# Fitting a helical minibinder to a prolyl 4-hydroxylase domain protein

This site posed a problem of mixed chemistry: a binder had to cover aliphatic and aromatic side chains while accommodating the acidic and polar groups beside them, which are costly to bury without partners. The surface, largely helical, belonged to a prolyl 4-hydroxylase alpha subunit Fe(2+) 2OG dioxygenase domain-containing protein.

Target sequence: MKIDIYDNILENHNAMLVDNEVRNLTWKYDYKSATNKPNLHWHNLLGHNSEECVAGGYEWADSIFNYATNKLDFKSKYGITGYERIYCNGQTFGLETHLHYDDSDSPIPAEQRYTFVYYPRLDWKAEWGGGTIIYNKDTLEIEGQSKYKGNRMVAFHGGVHPHGAAPISRHCYELRTIVVFKCIVS

Starting binder, 92 residues: MSEAERLFEEADEILEAAEPRLDSMSASEQAEPASKVLSIVAGVLSPEARRELHQLRAELWDVAFGSGDKEEAARIVREMARVFRAERRRHR

In silico complex, binder last:
């Protein structure tokens, strides 16, 4: 599978703290996951580096990155040299960005762009959908997927593989929220 | 009592309740009252105090997620309390 899945990645109380932070975010309804897709969704750019995250009051997001890279050995496992940015997306039914490629205006080569997604909503129900789907770059067949599950992190080569959100149920009245780490790998 | 003074008083009550219990709290449990205090006073902090308090909270989050060292977390929370109370005096 072209997706790695890490359940219960944060200690339970830390996951609760992050869930509370995410629930208190302010949002802008102004973001497209890809320029060629018609839908906007809610977005909050948390920072391009540690200093920006701290200045914005989003130091918790930088701390998740530090924990994953240093304590969980993701720096060594993935060859992480840093991150380009950390942000949150918020989506309701019908605002999912389906199959898309990351925009190509980044100065970082595609093969060096690796994506980590953290699912912060601890009360998210399986029937609400809203997971992550990874596609083959040539055939567009599904090569990996994850359900949305609170306190799960997923990792995939977002610079190489097209990807998108799995559908959100029309019966879900909650905001699908993810924390996205656009990481740089060697 | 001004709105700012009310917010500072509310936040200080949280700190006063937490401070004597820090030794019995995990590092992540200590992060909770620290975050509530910042949330309450976010709109009334000077830029300098805001920057210093968020820098300290970054250190606290890193301890909570990393080593979990309760003594280091408590040192950081007590330092945040000193900065907060100095700010309260300076601006009110």
């Amino acid at each position: 599978m072209k997706i790695d899945i890490y359940d219960n990645i944060l200690e339970n109380h830390n996951a609760m703290l992050v869930d509370n932070e995410v629930r208190n975010l302010t949002w802008k309804y102004d973001y497209k996951s890809a320029t060629n897709k018609p839908n906007l969704h809610w977005h909050n750019l948390l920072g391009h580096n540690s200093e920006e995250c701290v200045a914005g009051g989003y130091e918790w997001a930088d701390s998740i990155f530090n924990y994953a890279t240093n304590k969980l050995d993701f720096k060594s496992k993935y060859g992480i040299t840093g991150y380009e940015r950390i942000y949150c997306n918020g989506q309701t039914f019908g605002l999912e960005t389906h199959l898309h490629y990351d925009d190509s205006d980044s100065p970082i080569p595609a093969e060096q762009r690796y994506t980590f997604v953290y699912y912060p909503r601890l009360d998210w129900k399986a029937e609400w959908g809203g997971g992550t789907i990874i596609y083959n770059k040539d055939t567009l067949e599904i090569e990996g997927q994850s359900k949305y599950k609170g306190n799960r992190m997923v990792a995939f080569h977002g610079g190489v593989h097209p990807h998108g959100a799995a559908p959100i149920s029309r019966h879900c009245y909650e905001l699908r929220t993810i924390v996205v780490f656009k990481c740089i790998v060697s | 009592m001004s709105e700012a003074e009310r917010l500072f008083e509310e936040a200080d009550e949280i700190l006063e309740a937490a401070e004597p219990r820090l030794d019995s709290m995990s590092a992540s449990e200590q992060a909770e009252p620290a975050s509530k205090v910042l949330s309450i006073v976010a709109g009334v902090l000077s830029p300098e105090a805001r920057r210093e308090l968020h820098q300290l909270r970054a250190e606290l989050w890193d301890v909570a997620f990393g080593s979990g060292d309760k003594e280091e977390a408590a040192r950081i929370v007590r330092e945040m309390a000193r900065v907060f109370r100095a700010e309260r005096r300076r601006h009110r």

The binder met the target mainly through its second and third helices. Each trial edited the current lead, meaning the best design up to that point. Nothing was measured at the bench, and all structures and effects on binding were computed predictions.

## Trial 1: His54Arg

Carrying His54Arg, the binder was predicted to attach less firmly. His54, on helix 3, had rested against target Gly57 and hydrogen-bonded to target Glu59. Arginine kept the first contact but bonded to the backbone of target Ala55 instead. Binder Arg50 lost its own bond to that backbone, and binder Arg57 lost its links to target Glu21 and Gly57. A third arginine may have disturbed the two already nearby.

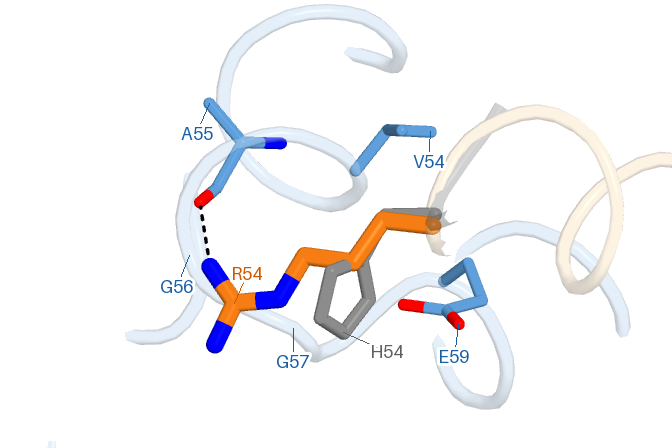
His54Arg near target Ala55, Gly57 and Glu59, with the old side chain in gray, the new one in orange and target residues in blue. In every panel, a dashed line is a polar contact in that particular model; a bond that most other predictions lack is treated as absent in the text.

## Trial 2: His54Tyr

When His54Tyr was introduced, the computed verdict was impaired binding. Tyrosine still lay against target Gly57 but made no hydrogen bond to Glu59, and the salt bridge from binder Arg57 to target Glu21 disappeared. Binder Ala58 gained a contact with target Val54. Both replacements had lost the Glu59 bond, suggesting that the compact imidazole held a donor at a suitable distance.

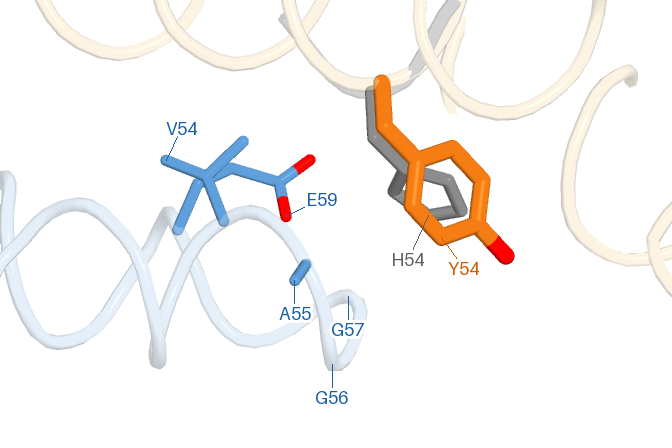
His54Tyr beside target Val54, Gly57 and Glu59.

## Trial 3: Asp62Glu

The bottom line on Asp62Glu was much poorer predicted binding. The binder's Asp62, on helix 3, had hydrogen-bonded to target Ser63 and Asn66. Glutamate held on to Asn66 alone and brought its carboxylate close to the target's own Asp62. One extra methylene thus appeared to exchange a hydrogen bond for charge repulsion.

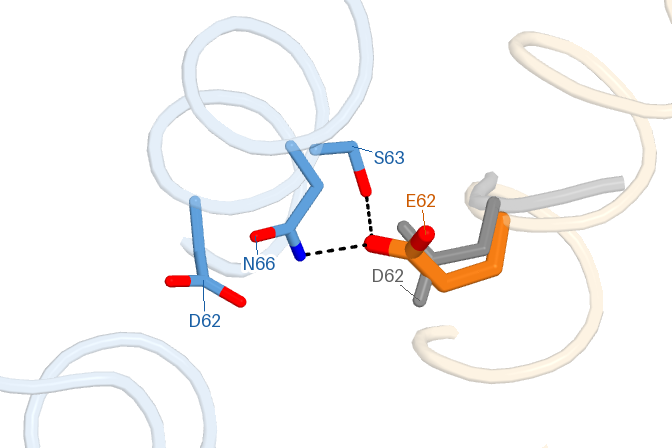
Binder Asp62Glu facing target Asp62, Ser63 and Asn66.

## Trial 4: Asp62Gln

When it came to Asp62Gln, modelled binding got worse. Glutamine only grazed target Asp62, Ser63 and Asn66, making neither of the original hydrogen bonds. Binder His54 also lost its contacts, and binder Arg57 its salt bridge to target Glu21. Because this side chain was neutral, repulsion could not be the whole problem at this position, and length probably mattered too.

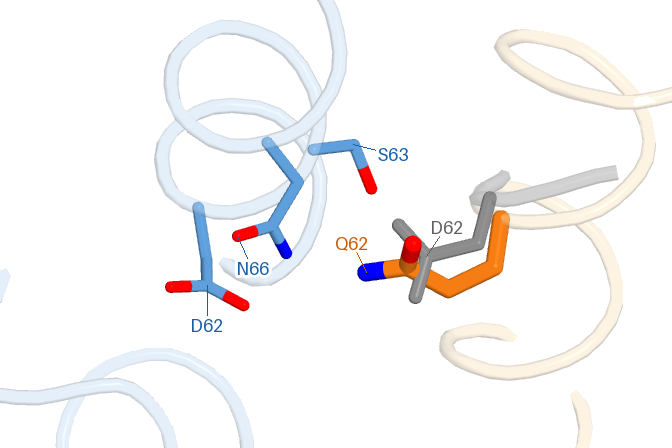
Binder Asp62Gln with target Asp62, Ser63 and Asn66.

## Trial 5: Asp62Pro

Applied to the current lead, Asp62Pro was predicted to disfavor binding strongly. Proline lost both hydrogen bonds and scarcely reached target Ser63. Further along helix 3, binder Arg50 and His54 lost their bonds to target Ala55 and Glu59, respectively. Proline lacks a backbone NH, so it may have distorted the helix as well as removing a polar side chain.

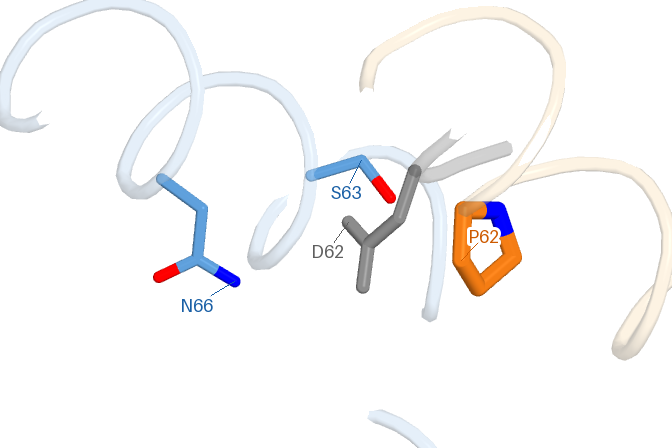
Asp62Pro opposite target Ser63 and Asn66.

## Trial 6: Ser28Ala

With Ser28Ala, the binder's predicted hold loosened sharply. Ser28, on helix 2, had sat against target His13, whereas the alanine variant could not be placed reliably on the target. That contact alone did not explain so large an effect, though the hydroxyl may have had a polar role. The starting design remained the current lead.

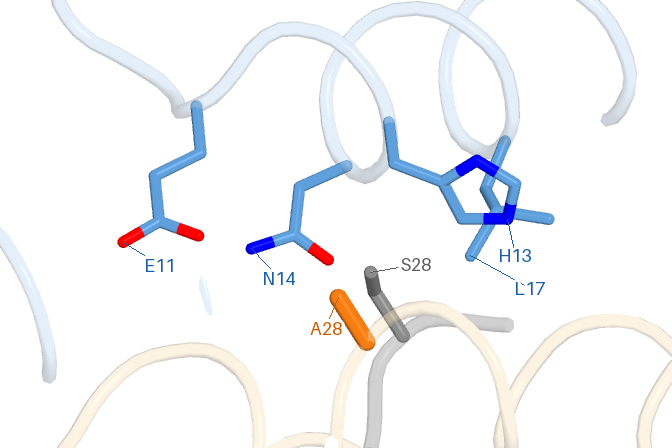
Ser28Ala with target Glu11, His13, Asn14 and Leu17.

## Trial 7: Arg57Tyr

A binder carrying Arg57Tyr was expected to attach less firmly. Arg57, on helix 3, had formed salt bridges with target Glu21 and Glu59 and a hydrogen bond to the Gly57 backbone. Tyrosine offered a hydrogen bond to Glu21 and packing against Glu59. Binder Ser35 also picked up a bond to Glu21, but these neutral contacts apparently did not make up for removing a positive charge from an acidic patch.

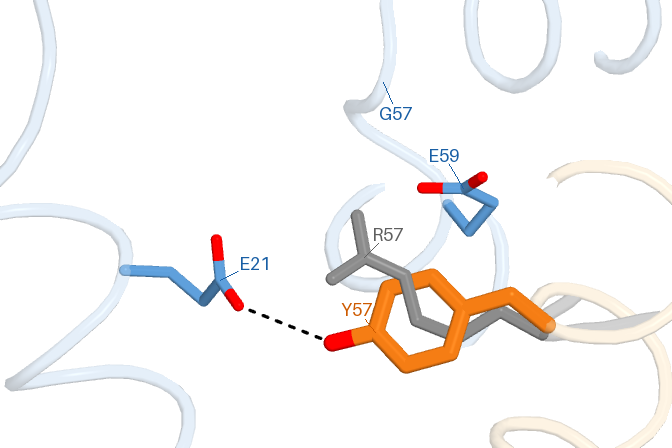
Arg57Tyr among target Glu21, Gly57 and Glu59.

## Trial 8: Phe65Leu

Once Phe65Leu was introduced, the predicted verdict was improvement. Leucine, at the end of helix 3, touched the same target residues as phenylalanine had: Asn14, Ser63, Ile64 and Tyr67. Nearby, binder Trp61 gave up contact with target Glu21 and Glu59 and reached Val18, while binder Glu32 gained a hydrogen bond to target His13. The smaller side chain may have let the tryptophan settle onto more hydrophobic surface. This variant became the current lead.

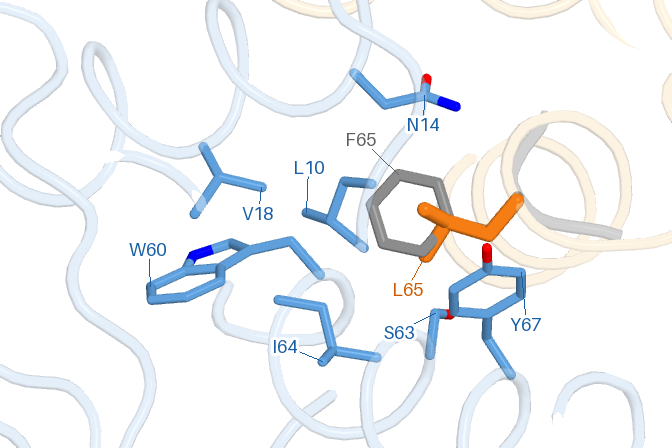
Phe65Leu surrounded by target Asn14, Val18, Ser63, Ile64 and Tyr67.

## Trial 9: Ala58His

For Ala58His, the bottom line was improved binding in the model. Alanine, on helix 3, had touched only target Glu59. Histidine kept that contact, extended to target Val54 and hydrogen-bonded to target Asp62. It probably filled unused space while giving a carboxylate a partner. The edit was carried forward alongside Phe65Leu.

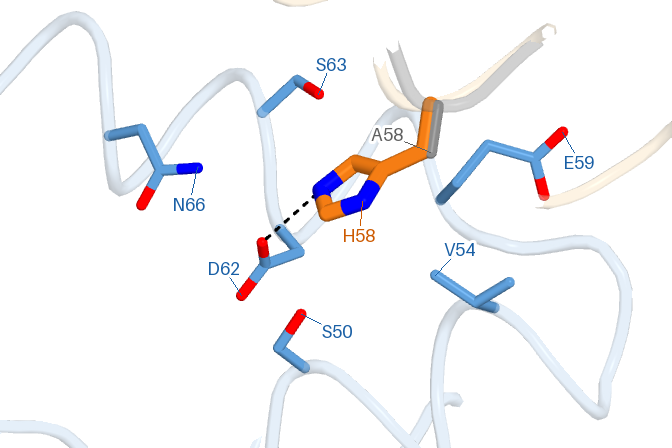
Ala58His beside target Val54, Glu59 and Asp62.

## Trial 10: His54Arg, Arg57Met and His58Ala

As for His54Arg, Arg57Met and His58Ala together, predicted binding got worse. All three helix 3 positions still touched the target, but their polar bonds were gone: position 54 to target Glu59, position 57 to target Glu21, Gly57 and Glu59, and position 58 to target Asp62. Binder Ser35 gained a bond to Glu21. Packing seemed a poor substitute for pairing with these acids, although the loss could not be assigned to one edit.

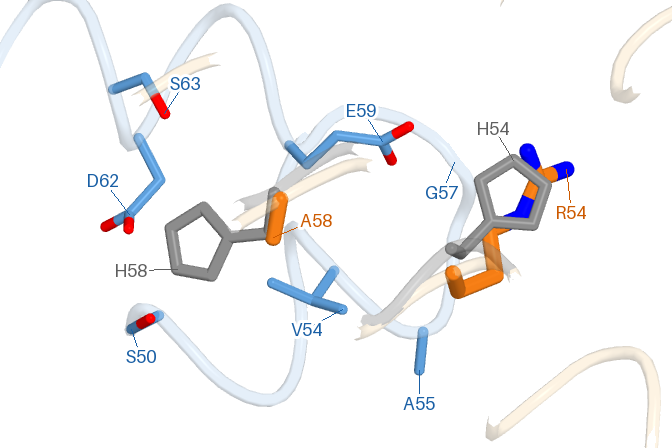
His58Ala and His54Arg with target Val54, Gly57, Glu59 and Asp62.

## Trial 11: Ser28Leu, Arg57Tyr and Trp61Val

Applied to the current lead, Ser28Leu, Arg57Tyr and Trp61Val heavily disfavored computed binding. No dependable bound arrangement emerged, so only the old contacts offered clues. In the current lead, Ser28 hydrogen-bonded to target Glu11 and, through backbone, to His13. Arg57 bridged target Glu21 and Glu59, and Trp61 covered target Leu17, Val18 and Trp60. Valine was probably too small for that patch, but edits at the other two positions had already done harm on their own.

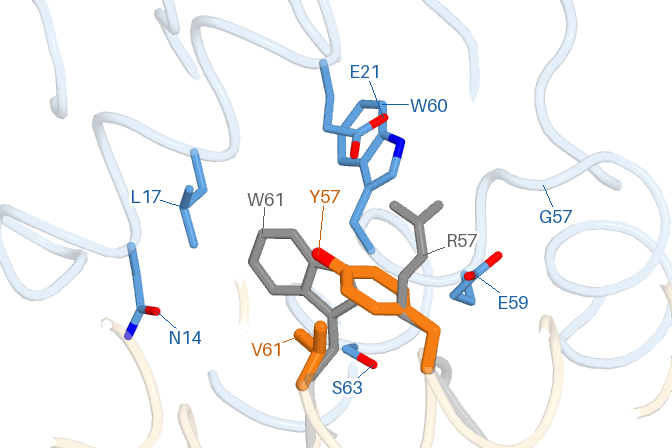
Arg57Tyr and Trp61Val, laid onto the earlier design's pose, with target Leu17, Glu21, Glu59 and Trp60.

## Trial 12: Ser28Pro, Glu29Thr and His58Ala

With Ser28Pro, Glu29Thr and His58Ala, the modelled hold loosened greatly. Proline touched target Glu11 and Asn14 but lost the hydrogen bonds to Glu11 and His13, consistent with having neither a hydroxyl nor a backbone NH. Next to it on helix 2, threonine hardly reached target His13, against which Glu29 had lain. Alanine gave up the contacts with target Val54 and Asp62. Both helices lost contacts, and their shares of the effect could not be separated.

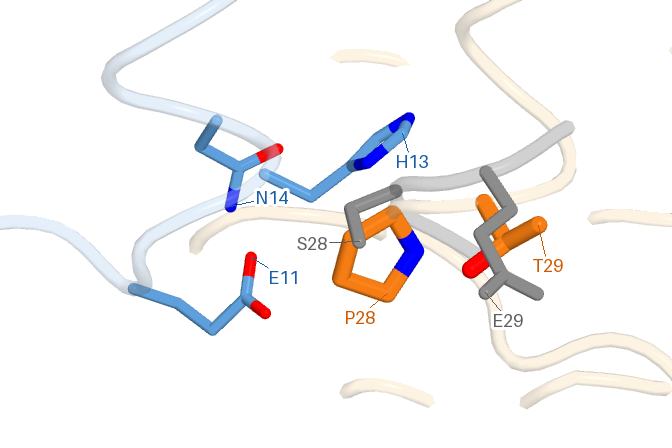
Ser28Pro and Glu29Thr near target Glu11, His13 and Asn14.

## Trial 13: Ser39Arg, Arg57Asn and Asp62Asn

Carrying Ser39Arg, Arg57Asn and Asp62Asn, the binder was predicted to attach more firmly. Ser39, on helix 2, had made no lasting contact, whereas arginine formed a salt bridge with target Glu21 and leaned on Asn24. Asn57 lost the old salt bridges but hydrogen-bonded to target Glu59, and Asn62 preserved the bonds to target Ser63 and Asn66. Binder Ser28, Ser35 and Arg50 gained bonds to target Asn14, Glu21 and the Gly56 backbone, respectively.

One reading was that Glu21 now received its countercharge from helix 2, while position 62 kept its shape and shed a negative charge near target Asp62. No edit was tested alone, so the credit belonged to the set, and all three entered the current lead.

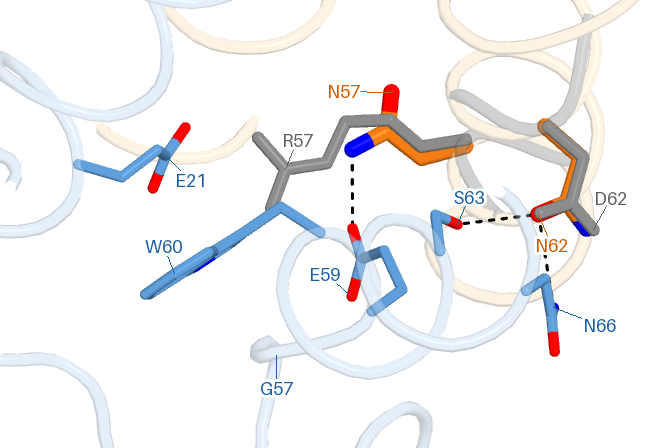
Arg57Asn and Asp62Asn with target Glu21, Glu59, Ser63 and Asn66.

## Trial 14: Glu29Asp, His58Phe and Leu65Met

When Glu29Asp, His58Phe and Leu65Met were introduced, the computed verdict was severe impairment. The complex was too uncertain for new contacts to be read. Aspartate shortened the side chain facing target His13, phenylalanine could not reproduce the hydrogen bond to target Asp62, and methionine replaced a branched group beside target Ile64 and Tyr67 with a more flexible one. Any of these might have contributed.

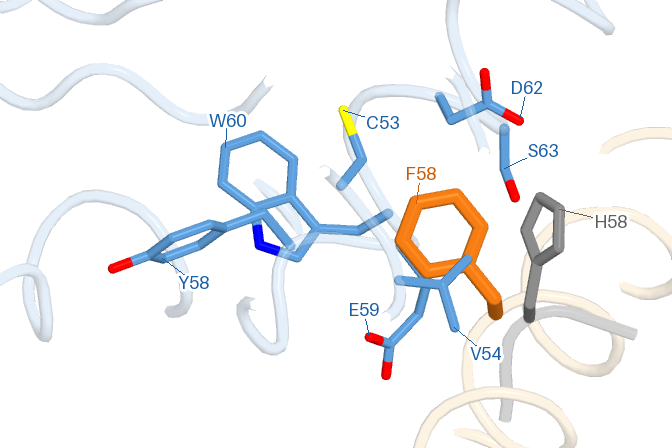
His58Phe, laid onto the earlier design's pose, near target Val54, Glu59 and Asp62.

## Trial 15: Glu29Lys

The bottom line on Glu29Lys was that predicted binding was about the same. Lysine lay against target His13 as glutamate had, although contacts from binder Ser28 to target Asn14 and from binder Trp61 to target Glu21 dropped out. Tolerance of a charge reversal suggested that a long side chain mattered more here than its charge. The current lead kept Glu29.

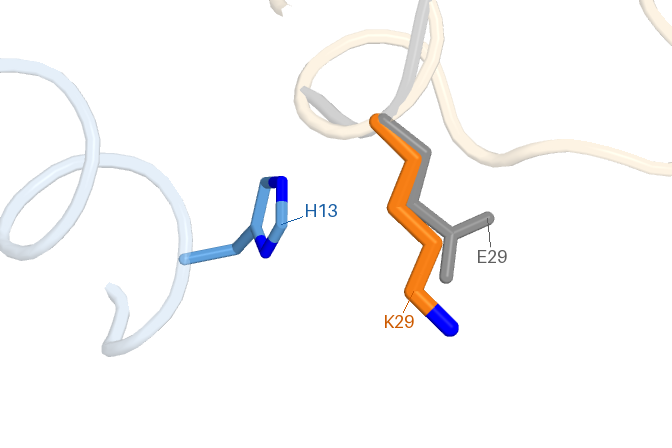
Glu29Lys next to target His13.

## Trial 16: Arg39His, Arg50Leu and Leu65Ser

When it came to Arg39His, Arg50Leu and Leu65Ser, expected binding got far worse, and the model found no convincing placement. Histidine was unlikely to sustain the salt bridge to target Glu21, and leucine's side chain could not donate hydrogen bonds to the backbone of target Ala55 and Gly56. Serine offered little to cover target Ile64 and Tyr67. These remained inferences, with no single edit isolated.

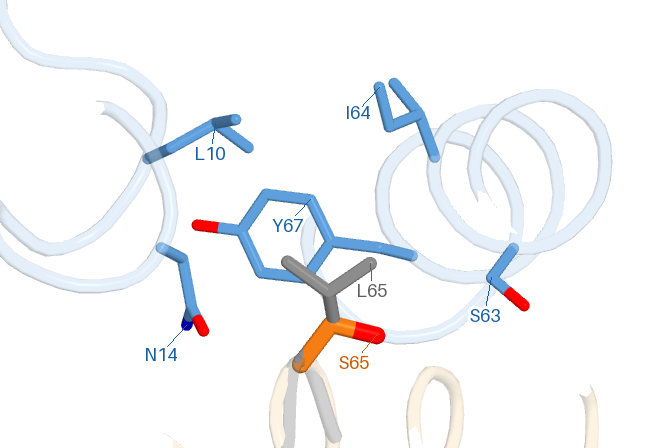
Leu65Ser, laid onto the earlier design's pose, with target Asn14, Ser63, Ile64 and Tyr67.

## Trial 17: His54Leu

Applied to the current lead, His54Leu was predicted to disfavor binding. Leucine touched target Val54 and Gly57 but lost histidine's packing and hydrogen bond with Glu59. Bonds from binder Ser35 to target Glu21 and from binder Arg50 to target Gly56 also vanished. As with arginine and tyrosine, the missing Glu59 bond was a likely cause, and the edit was not kept.

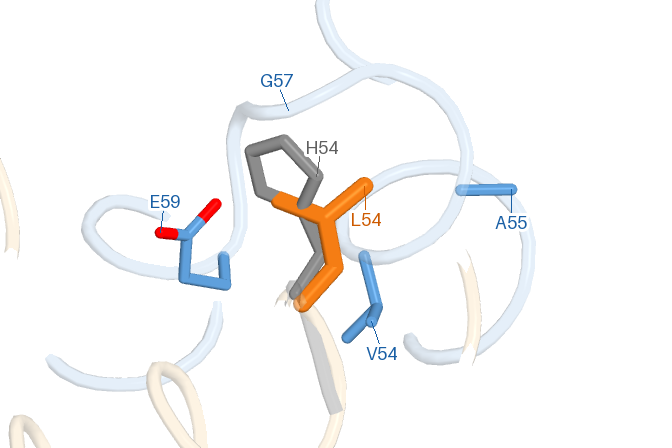
His54Leu beside target Val54, Gly57 and Glu59.

## The final design

The best design was the one from trial 13, combining Ser39Arg, Arg57Asn, Ala58His, Asp62Asn and Phe65Leu. Its predicted binding was far better than that of the start, and its interface was modelled with confidence.

Final sequence: MSEAERLFEEADEILEAAEPRLDSMSASEQAEPASKVLRIVAGVLSPEARRELHQLNHELWNVALGSGDKEEAARIVREMARVFRAERRRHR

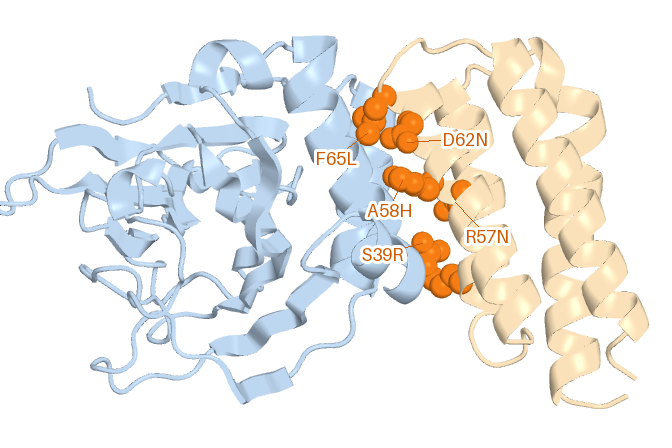
The whole final complex, with the target in pale blue, the binder in pale orange and side chains that differ from the start as orange spheres.

## What this target wanted from a binder

The predictions favored a hydrophobic center flanked by closely fitted polar groups. Binder Trp61 covered target Leu17, Val18 and Trp60, though it was never edited alone. At binder position 65, leucine suited the surface around target Ile64 and Tyr67 better than phenylalanine did.

Along helix 3, they favored histidines at 54 and 58, bonding to target Glu59 and Asp62, and a short aspartate or asparagine at 62 that engaged both target Ser63 and Asn66. Binder Arg50 supplied bonds to the target backbone. Target Glu21 had an arginine partner in every lead, from binder position 57 or, in the best combination, from position 39 with Asn57 serving Glu59. On helix 2, serine was preferred at 28, while 29 accepted either glutamate or lysine.

The predictions argued against replacing binder Ser28 or His54, putting a longer side chain or proline at binder position 62, and trading polar bonds to the target's carboxylates for packing alone.